# Tuning a minibinder against an acetaldehyde dehydrogenase

Our target is acetaldehyde dehydrogenase from Burkholderiales, possibly a single domain of it: MTSTREAVVATPHALRVIGELQQRHGALMFYQSHGCCDGSTPMCFVQGEMGLNASDVLLGQIGGVPFYASEAQAEYLQATQLVIDVGQGSLGTFSLEDADGLHFKALSRLWPEPEALPEAQPPRG

We start from this 69-residue minibinder: EEFERFLRKNPDFLIRNPDRFGPRQAERLFERFVDEFAKRNGLSDEEVRRYRRAADRFLERFRLVRRLQ

Folding the sequences together gives this model.
Amino acid sequence: MTSTREAVVATPHALRVIGELQQRHGALMFYQSHGCCDGSTPMCFVQGEMGLNASDVLLGQIGGVPFYASEAQAEYLQATQLVIDVGQGSLGTFSLEDADGLHFKALSRLWPEPEALPEAQPPRG
Amino acid sequence: EEFERFLRKNPDFLIRNPDRFGPRQAERLFERFVDEFAKRNGLSDEEVRRYRRAADRFLERFRLVRRLQ
């Protein structure tokens, strides 16, 4: 078994919203670019709506949904854990939760120790 | 209102990420947003057509930016 430390996690509220979106839309994906404007705002799409390129990396999964980031963002986040939460209010974006008057948001926090690497685990149930 | 905010922000997102969205995918994203907005707000067919025309104008800009990339 590999390390249990995860590069990206979600709050209980975010997990509930993700579950609702999965019920409505099927398979989803998250993407976070390195920021300008709304910065590090994660975007939620139906799987495949946003194309990925060779420099994108899979940071992990939240609620069973793959979470991708650009290589630049992943390098910026190396010493941090990304926590995905939900805020009230539509930001007027293509993100799927926007239709529900919500927005996903990301908070970074330092890992306690860098010796345990974040991991992508295969889904096992 | 919500749709005007959408039109200000989302063309910039597509323009900043032109290699991640094909023109057909960009069309589908706009169609979905207009459809959801129309459903939530009970828009008339005329209002929907107006919003779709506004989205088409932004899509033309996206296609131009994509060609220049």
């Amino acid at each position: 078994m590999t390390s249990t430390r995860e590069a990206v996690v979600a709050t209980p509220h975010a997990l509930r919203v993700i579950g609702e979106l999965q019920q409505r839309h099927g398979a989803l994906m998250f993407y976070q670019s390195h920021g300008c404007c709304d910065g590090s705002t994660p975007m939620c799409f139906v799987q495949g709506e946003m194309g990925l390129n060779a420099s994108d990396v899979l940071l992990g999964q939240i609620g069973g949904v793959p979470f991708y980031a650009s290589e630049a963002q992943a390098e910026y986040l190396q010493a941090t854990q990304l926590v995905i939460d939900v805020g009230q209010g539509s930001l007027g974006t293509f993100s799927l939760e926007d239709a529900d008057g919500l927005h996903f948001k990301a908070l970074s926090r330092l890992w306690p120790e860098p010796e345990a690497l974040p991991e992508a685990q295969p889904p096992r149930g | 209102e919500e749709f005007e905010r959408f039109l200000r922000k989302n063309p910039d997102f597509l323009i900043r990420n032109p290699d991640r969205f094909g023109p057909r995918q960009a069309e589908r994203l706009f169609e979905r947003f207009v459809d959801e907005f129309a459903k939530r707000n009970g828009l008339s067919d005329e209002e929907v057509r107006r919003y779709r025309r506004a989205a088409d104008r932004f899509l033309e800009r996206f296609r131009l930016v994509r060609r220049l990339q």

Every structure and every change in binding we discuss is a computed prediction, not a measurement.

## 1. P11A

We begin with P11A, whose predicted binding is far stronger than that of the starting design. Neither proline nor alanine makes a steady contact with the target from this spot in helix 1. Proline lacks the backbone NH that a helix uses for hydrogen bonding, so alanine probably steadies the helix and the interface residues around it. We carry P11A forward.

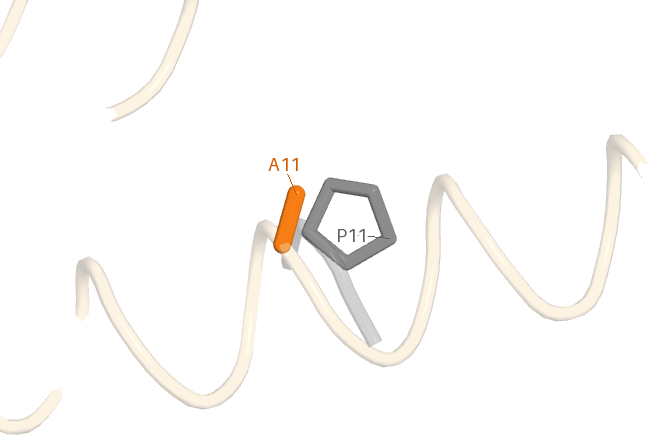
P11A has no target residue near enough to draw; close-ups show the old side chain in gray, the new in orange and any target residues in blue. Each close-up shows one of several predicted models, with close polar atoms joined by dashes; a bond that most other predictions lack is treated as absent in the text.

## 2. F13W and D19H

When F13W and D19H are modeled together, the complex is destabilized. In helix 1, F13 rests against the target's M43 and F45; tryptophan keeps these contacts and reaches F94 too. Loop position 19 has no steady partner before or after. The larger ring may fit awkwardly, but we cannot separate the two mutations, and we drop both.

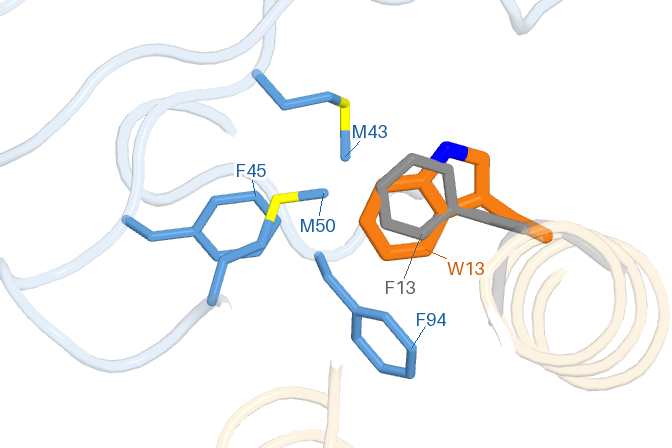
F13W with the target's M43, F45, M50 and F94.

## 3. F30L

As a variant of the best design so far, F30L is predicted to be a weaker binder. Both side chains meet the target's F94 from helix 2, but leucine gives up the aromatic face, which may suit that ring better. The binder's F33 also loses touch with target T93. We keep F30.

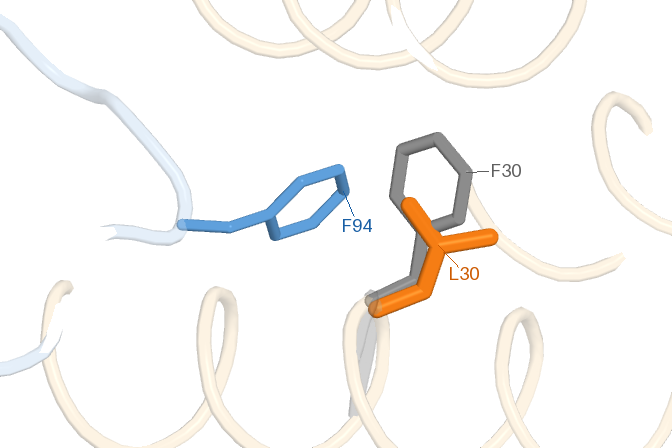
F30L beside the target's F94.

## 4. K39R

Next is K39R, with computed binding on par with the best design so far. The lysine in helix 2 has no steady target contact, while arginine donates a hydrogen bond to the backbone of target A99. Perhaps competition from water cancels its value. K39 stays.

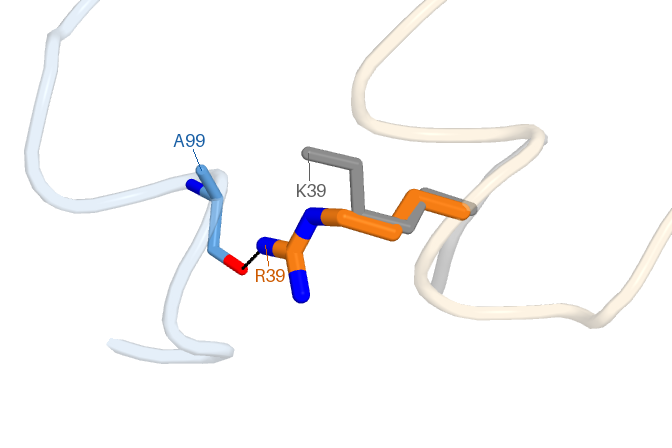
K39R near the target's A99.

## 5. F6Q and D19G

When we model F6Q with D19G, the complex is essentially unaffected. F6, in helix 1, lies against the target's L91 and G92, and glutamine retains only G92. Position 19 remains without a steady contact. Unless the effects cancel, neither original side chain contributes much. Neither mutation is adopted.

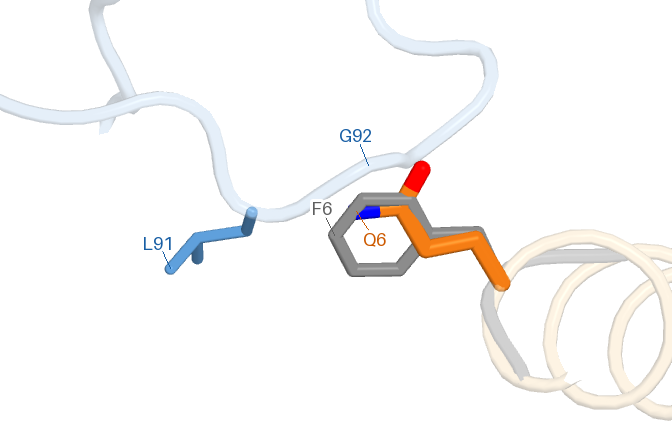
F6Q with the target's L91 and G92.

## 6. L14M and R32K

Together, L14M and R32K give a far weaker predicted binder. Methionine in helix 1 still touches target F94, and lysine in helix 2 preserves the salt bridge to target E49. Elsewhere, the binder's F21 loses target F45, while its L29 picks up E49. The hydrophobic packing may have shifted, but these contacts hardly explain so large a drop or tell us which mutation causes it. We discard the pair.

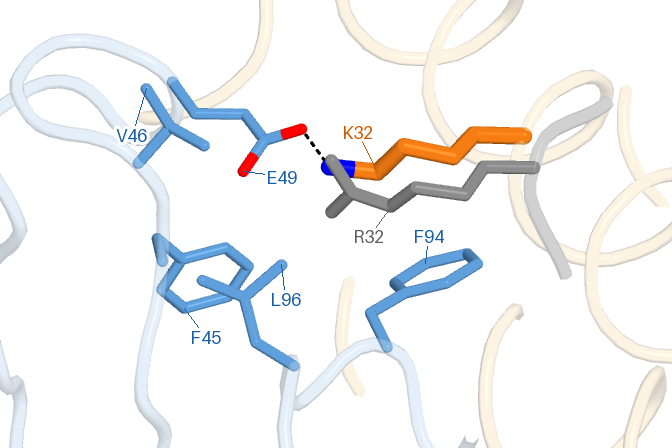
R32K with the target's F45, V46, E49, F94 and L96.

## 7. F6L

For F6L, predicted binding is about level with the best design so far. Like glutamine before it, leucine keeps target G92 and lets go of L91. With the mutation now isolated, we can infer that this part of helix 1 does not need an aromatic ring. With nothing gained, F6 remains.

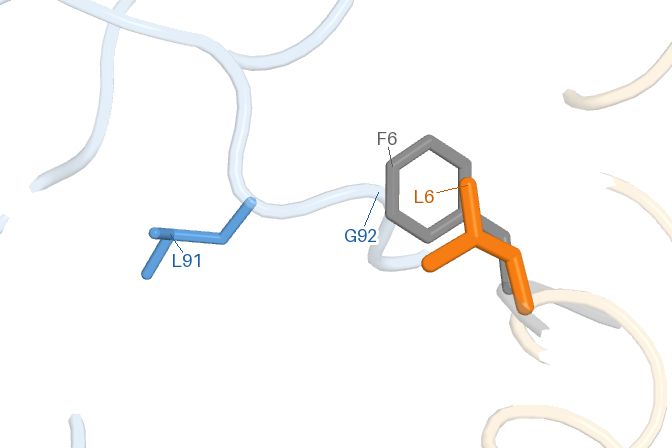
F6L beside the target's L91 and G92.

## 8. L29H

Modeling L29H severely destabilizes the complex. From helix 2, L29 touches both F45 and F94 of the target; with histidine, the binder can no longer be placed reliably, so we have no new contacts to read. A polar ring is probably a poor match for this oily surface, where its nitrogens would lack partners. We retain leucine.

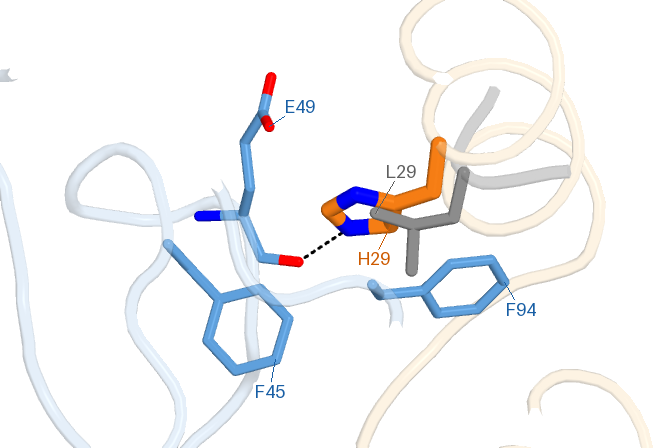
L29H with the target's F45, E49 and F94.

## 9. F33L

F33L is predicted to bind about as well as the best design so far. Leucine covers the same stretch of target loop from helix 2, G92 through F94, and the binder's R32 adds a hydrogen bond to the F94 backbone. An aliphatic side chain apparently suffices here, although the same swap hurt at position 30. We stay with F33.

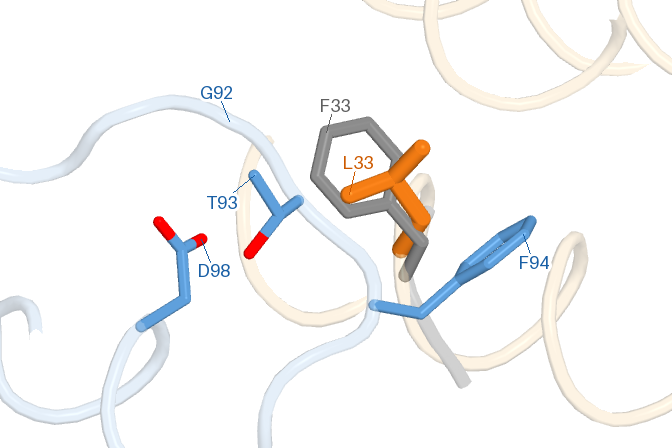
F33L with the target's G92, T93, F94 and D98.

## 10. N17W and R20M

With N17W and R20M, computed binding is far weaker than that of the best design so far. Both sit in the binder's loop, where N17 touches target M50. R20 lies along the target's Y31, M50 and G51, hydrogen-bonds to Y31, pairs backbones with G51 and forms a salt bridge with D56.

The variant yields no trustworthy binding arrangement. Methionine cannot supply arginine's charge or side-chain hydrogen bonds, but the bulky tryptophan could also be responsible. Both are set aside.

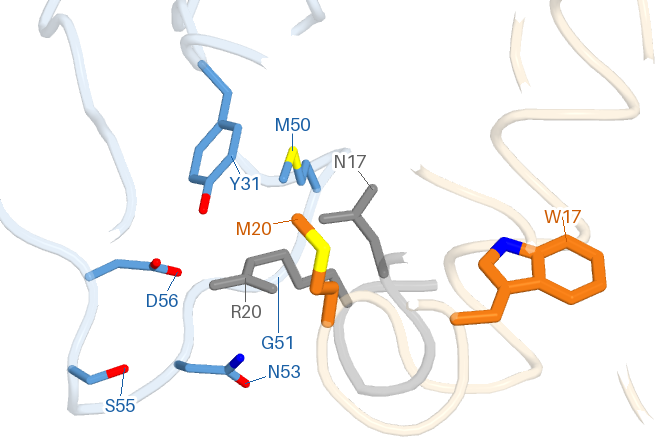
R20M and N17W with the target's Y31, M50, G51, N53, S55 and D56.

## 11. N10P

When N10P is modeled, the complex becomes less stable. N10, in helix 1, hydrogen-bonds to the target backbone at G92 and F94 and leans against T93 and F94. Proline keeps only the nonpolar contact with F94, and the binder's F6 loses target G92. The missing hydrogen bonds and a disturbed helix are both plausible causes. N10 stays.

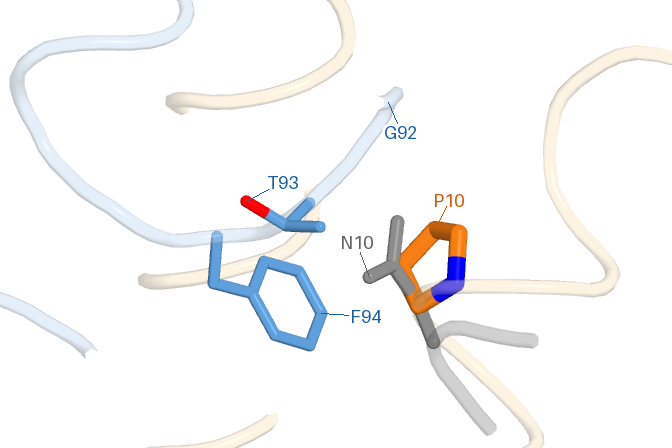
N10P beside the target's G92, T93 and F94.

## 12. R20Q and R32K

The variant combining R20Q and R32K is a far weaker binder in the prediction. Glutamine keeps the loop against target M50 and G51 and hydrogen-bonds to G51, N53 and D56. However, it loses Y31, and a neutral amide cannot form the D56 salt bridge. K32 again pairs with target E49.

It is tempting to blame position 20, but both variants containing R32K fall sharply, and we never see that mutation alone. We keep both arginines.

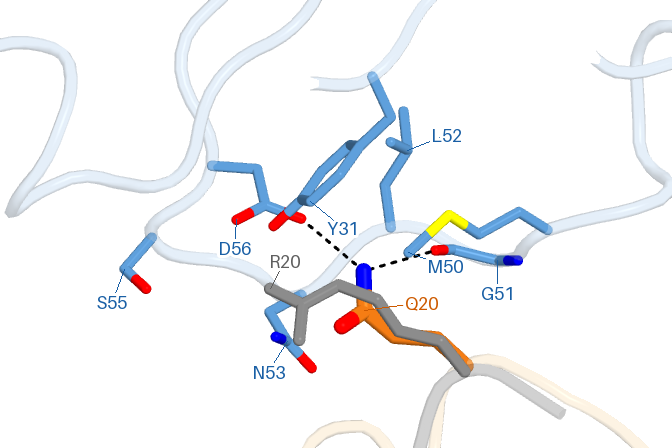
R20Q with the target's Y31, M50, G51, L52, N53, S55 and D56.

## 13. F30W

Now take F30W, whose predicted binding is far below that of the best design so far. Tryptophan still meets target F94, and the binder's F13 and F21 even gain contacts with target F94 and E49, respectively. Since both leucine and tryptophan do worse at position 30, we infer a need for phenylalanine's particular size and shape, and we keep it.

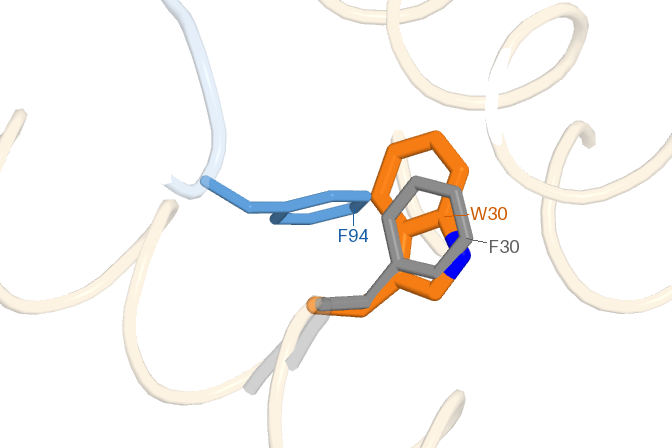
F30W next to the target's F94.

## 14. D19W

Modeling D19W leaves the complex about as stable as before. Neither side chain holds a steady target contact from this loop, though the neighboring R20 gains contacts with target G51 and N53. Tolerance of something so large suggests that F13W, more than D19H, caused the loss in variant 2. We leave D19 in place.

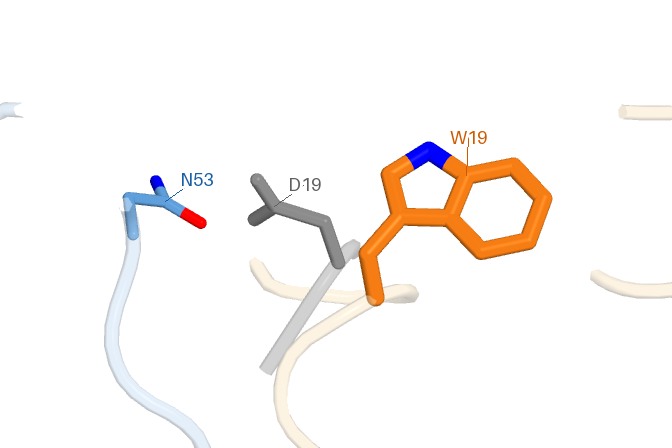
D19W near the target's N53.

## 15. F58E

As a variant of the best design so far, F58E is a stronger predicted binder. This helix 3 position has no steady target contact with either residue, so the interface offers no explanation. Glutamate might stabilize the binder by pairing with nearby arginines, though that is conjecture. F58E joins P11A in the best design so far.

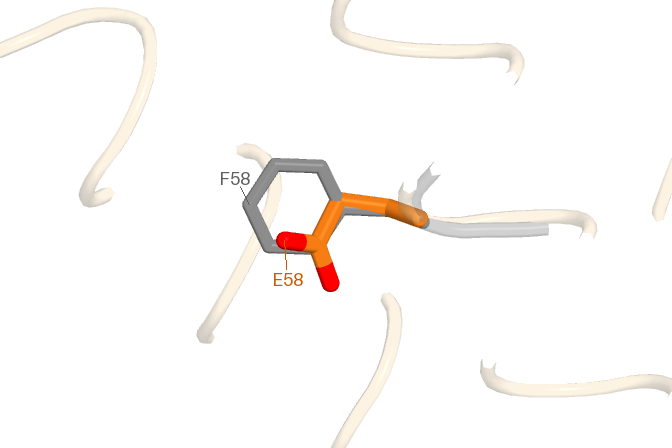
F58E, with no target residue close enough to draw.

## 16. F13T

For F13T, modeled binding is weaker than that of the best design so far. Threonine gives up the target's M43 and F45 and touches C37 instead, while the binder's K9 loses its hydrogen bond to the target's L91 backbone. A short, polar, branched side chain probably covers this hydrophobic patch poorly and is less suited to a helix. F13 stays.

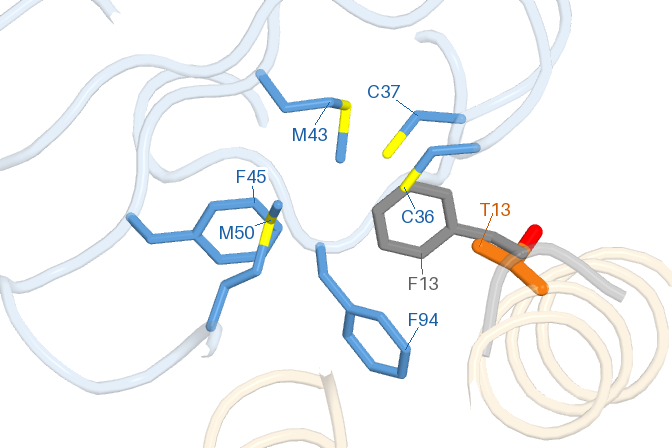
F13T with the target's C36, C37, M43, F45, M50 and F94.

## 17. K9R and P18I

When K9R and P18I are modeled together, the complex is stabilized. Arginine in helix 1 preserves lysine's hydrogen bond to the target's L91 backbone. Position 18 has no steady target contact either way, but its loop neighbors gain some: N17 with target M50, and D19 through a hydrogen bond to target N53. Removing proline may let the loop settle, although neither mutation can claim the credit alone. We keep both.

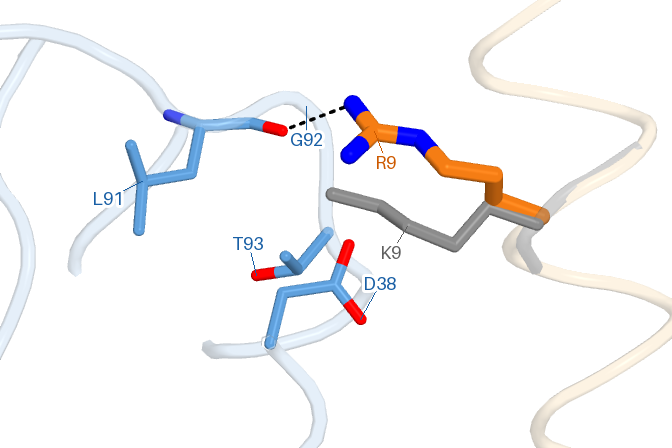
K9R with the target's D38, L91, G92 and T93.

## What this target asks of a binder

The best design overall carries K9R, P11A, P18I and F58E, and is predicted to bind far better than the starting design: EEFERFLRRNADFLIRNIDRFGPRQAERLFERFVDEFAKRNGLSDEEVRRYRRAADRELERFRLVRRLQ

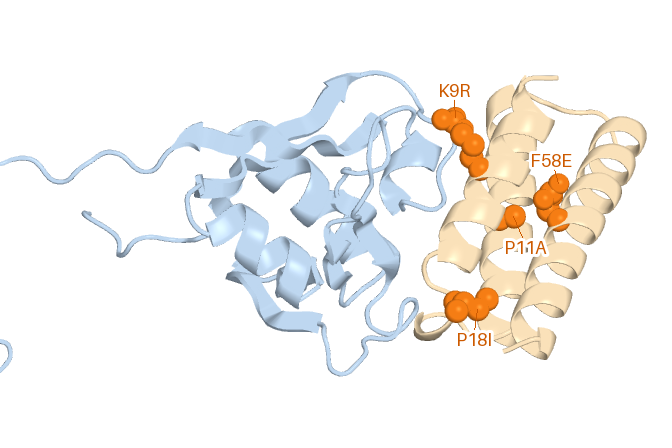
The final complex, with the target in pale blue, the binder in pale orange and the side chains that differ from the start as orange spheres.

The predictions favor a closely fitted hydrophobic surface over the target's M43, F45, M50 and F94, supplied by the binder's F13, L14, F21, L29, F30 and F33. The clearest preferences are phenylalanine at 13 and 30 and leucine at 29. Position 33 also accepts leucine, and position 6 is more forgiving still.

Around that surface, they favor asparagine at 10 and a long, basic side chain at 9, each hydrogen-bonding to the backbone of the target's L91 to F94 loop. They also support keeping R20 against target Y31 and D56, and R32 against target E49, although these arginines are only ever changed alongside another residue.

The models argue against polar residues at 13 and 29, tryptophan at 30 and probably 13, and proline at 10 or 11. Extra contacts alone do not promise better predicted binding. Every improving variant changes a position with no steady target contact, which suggests that the residues supporting this interface deserve as much attention as those forming it.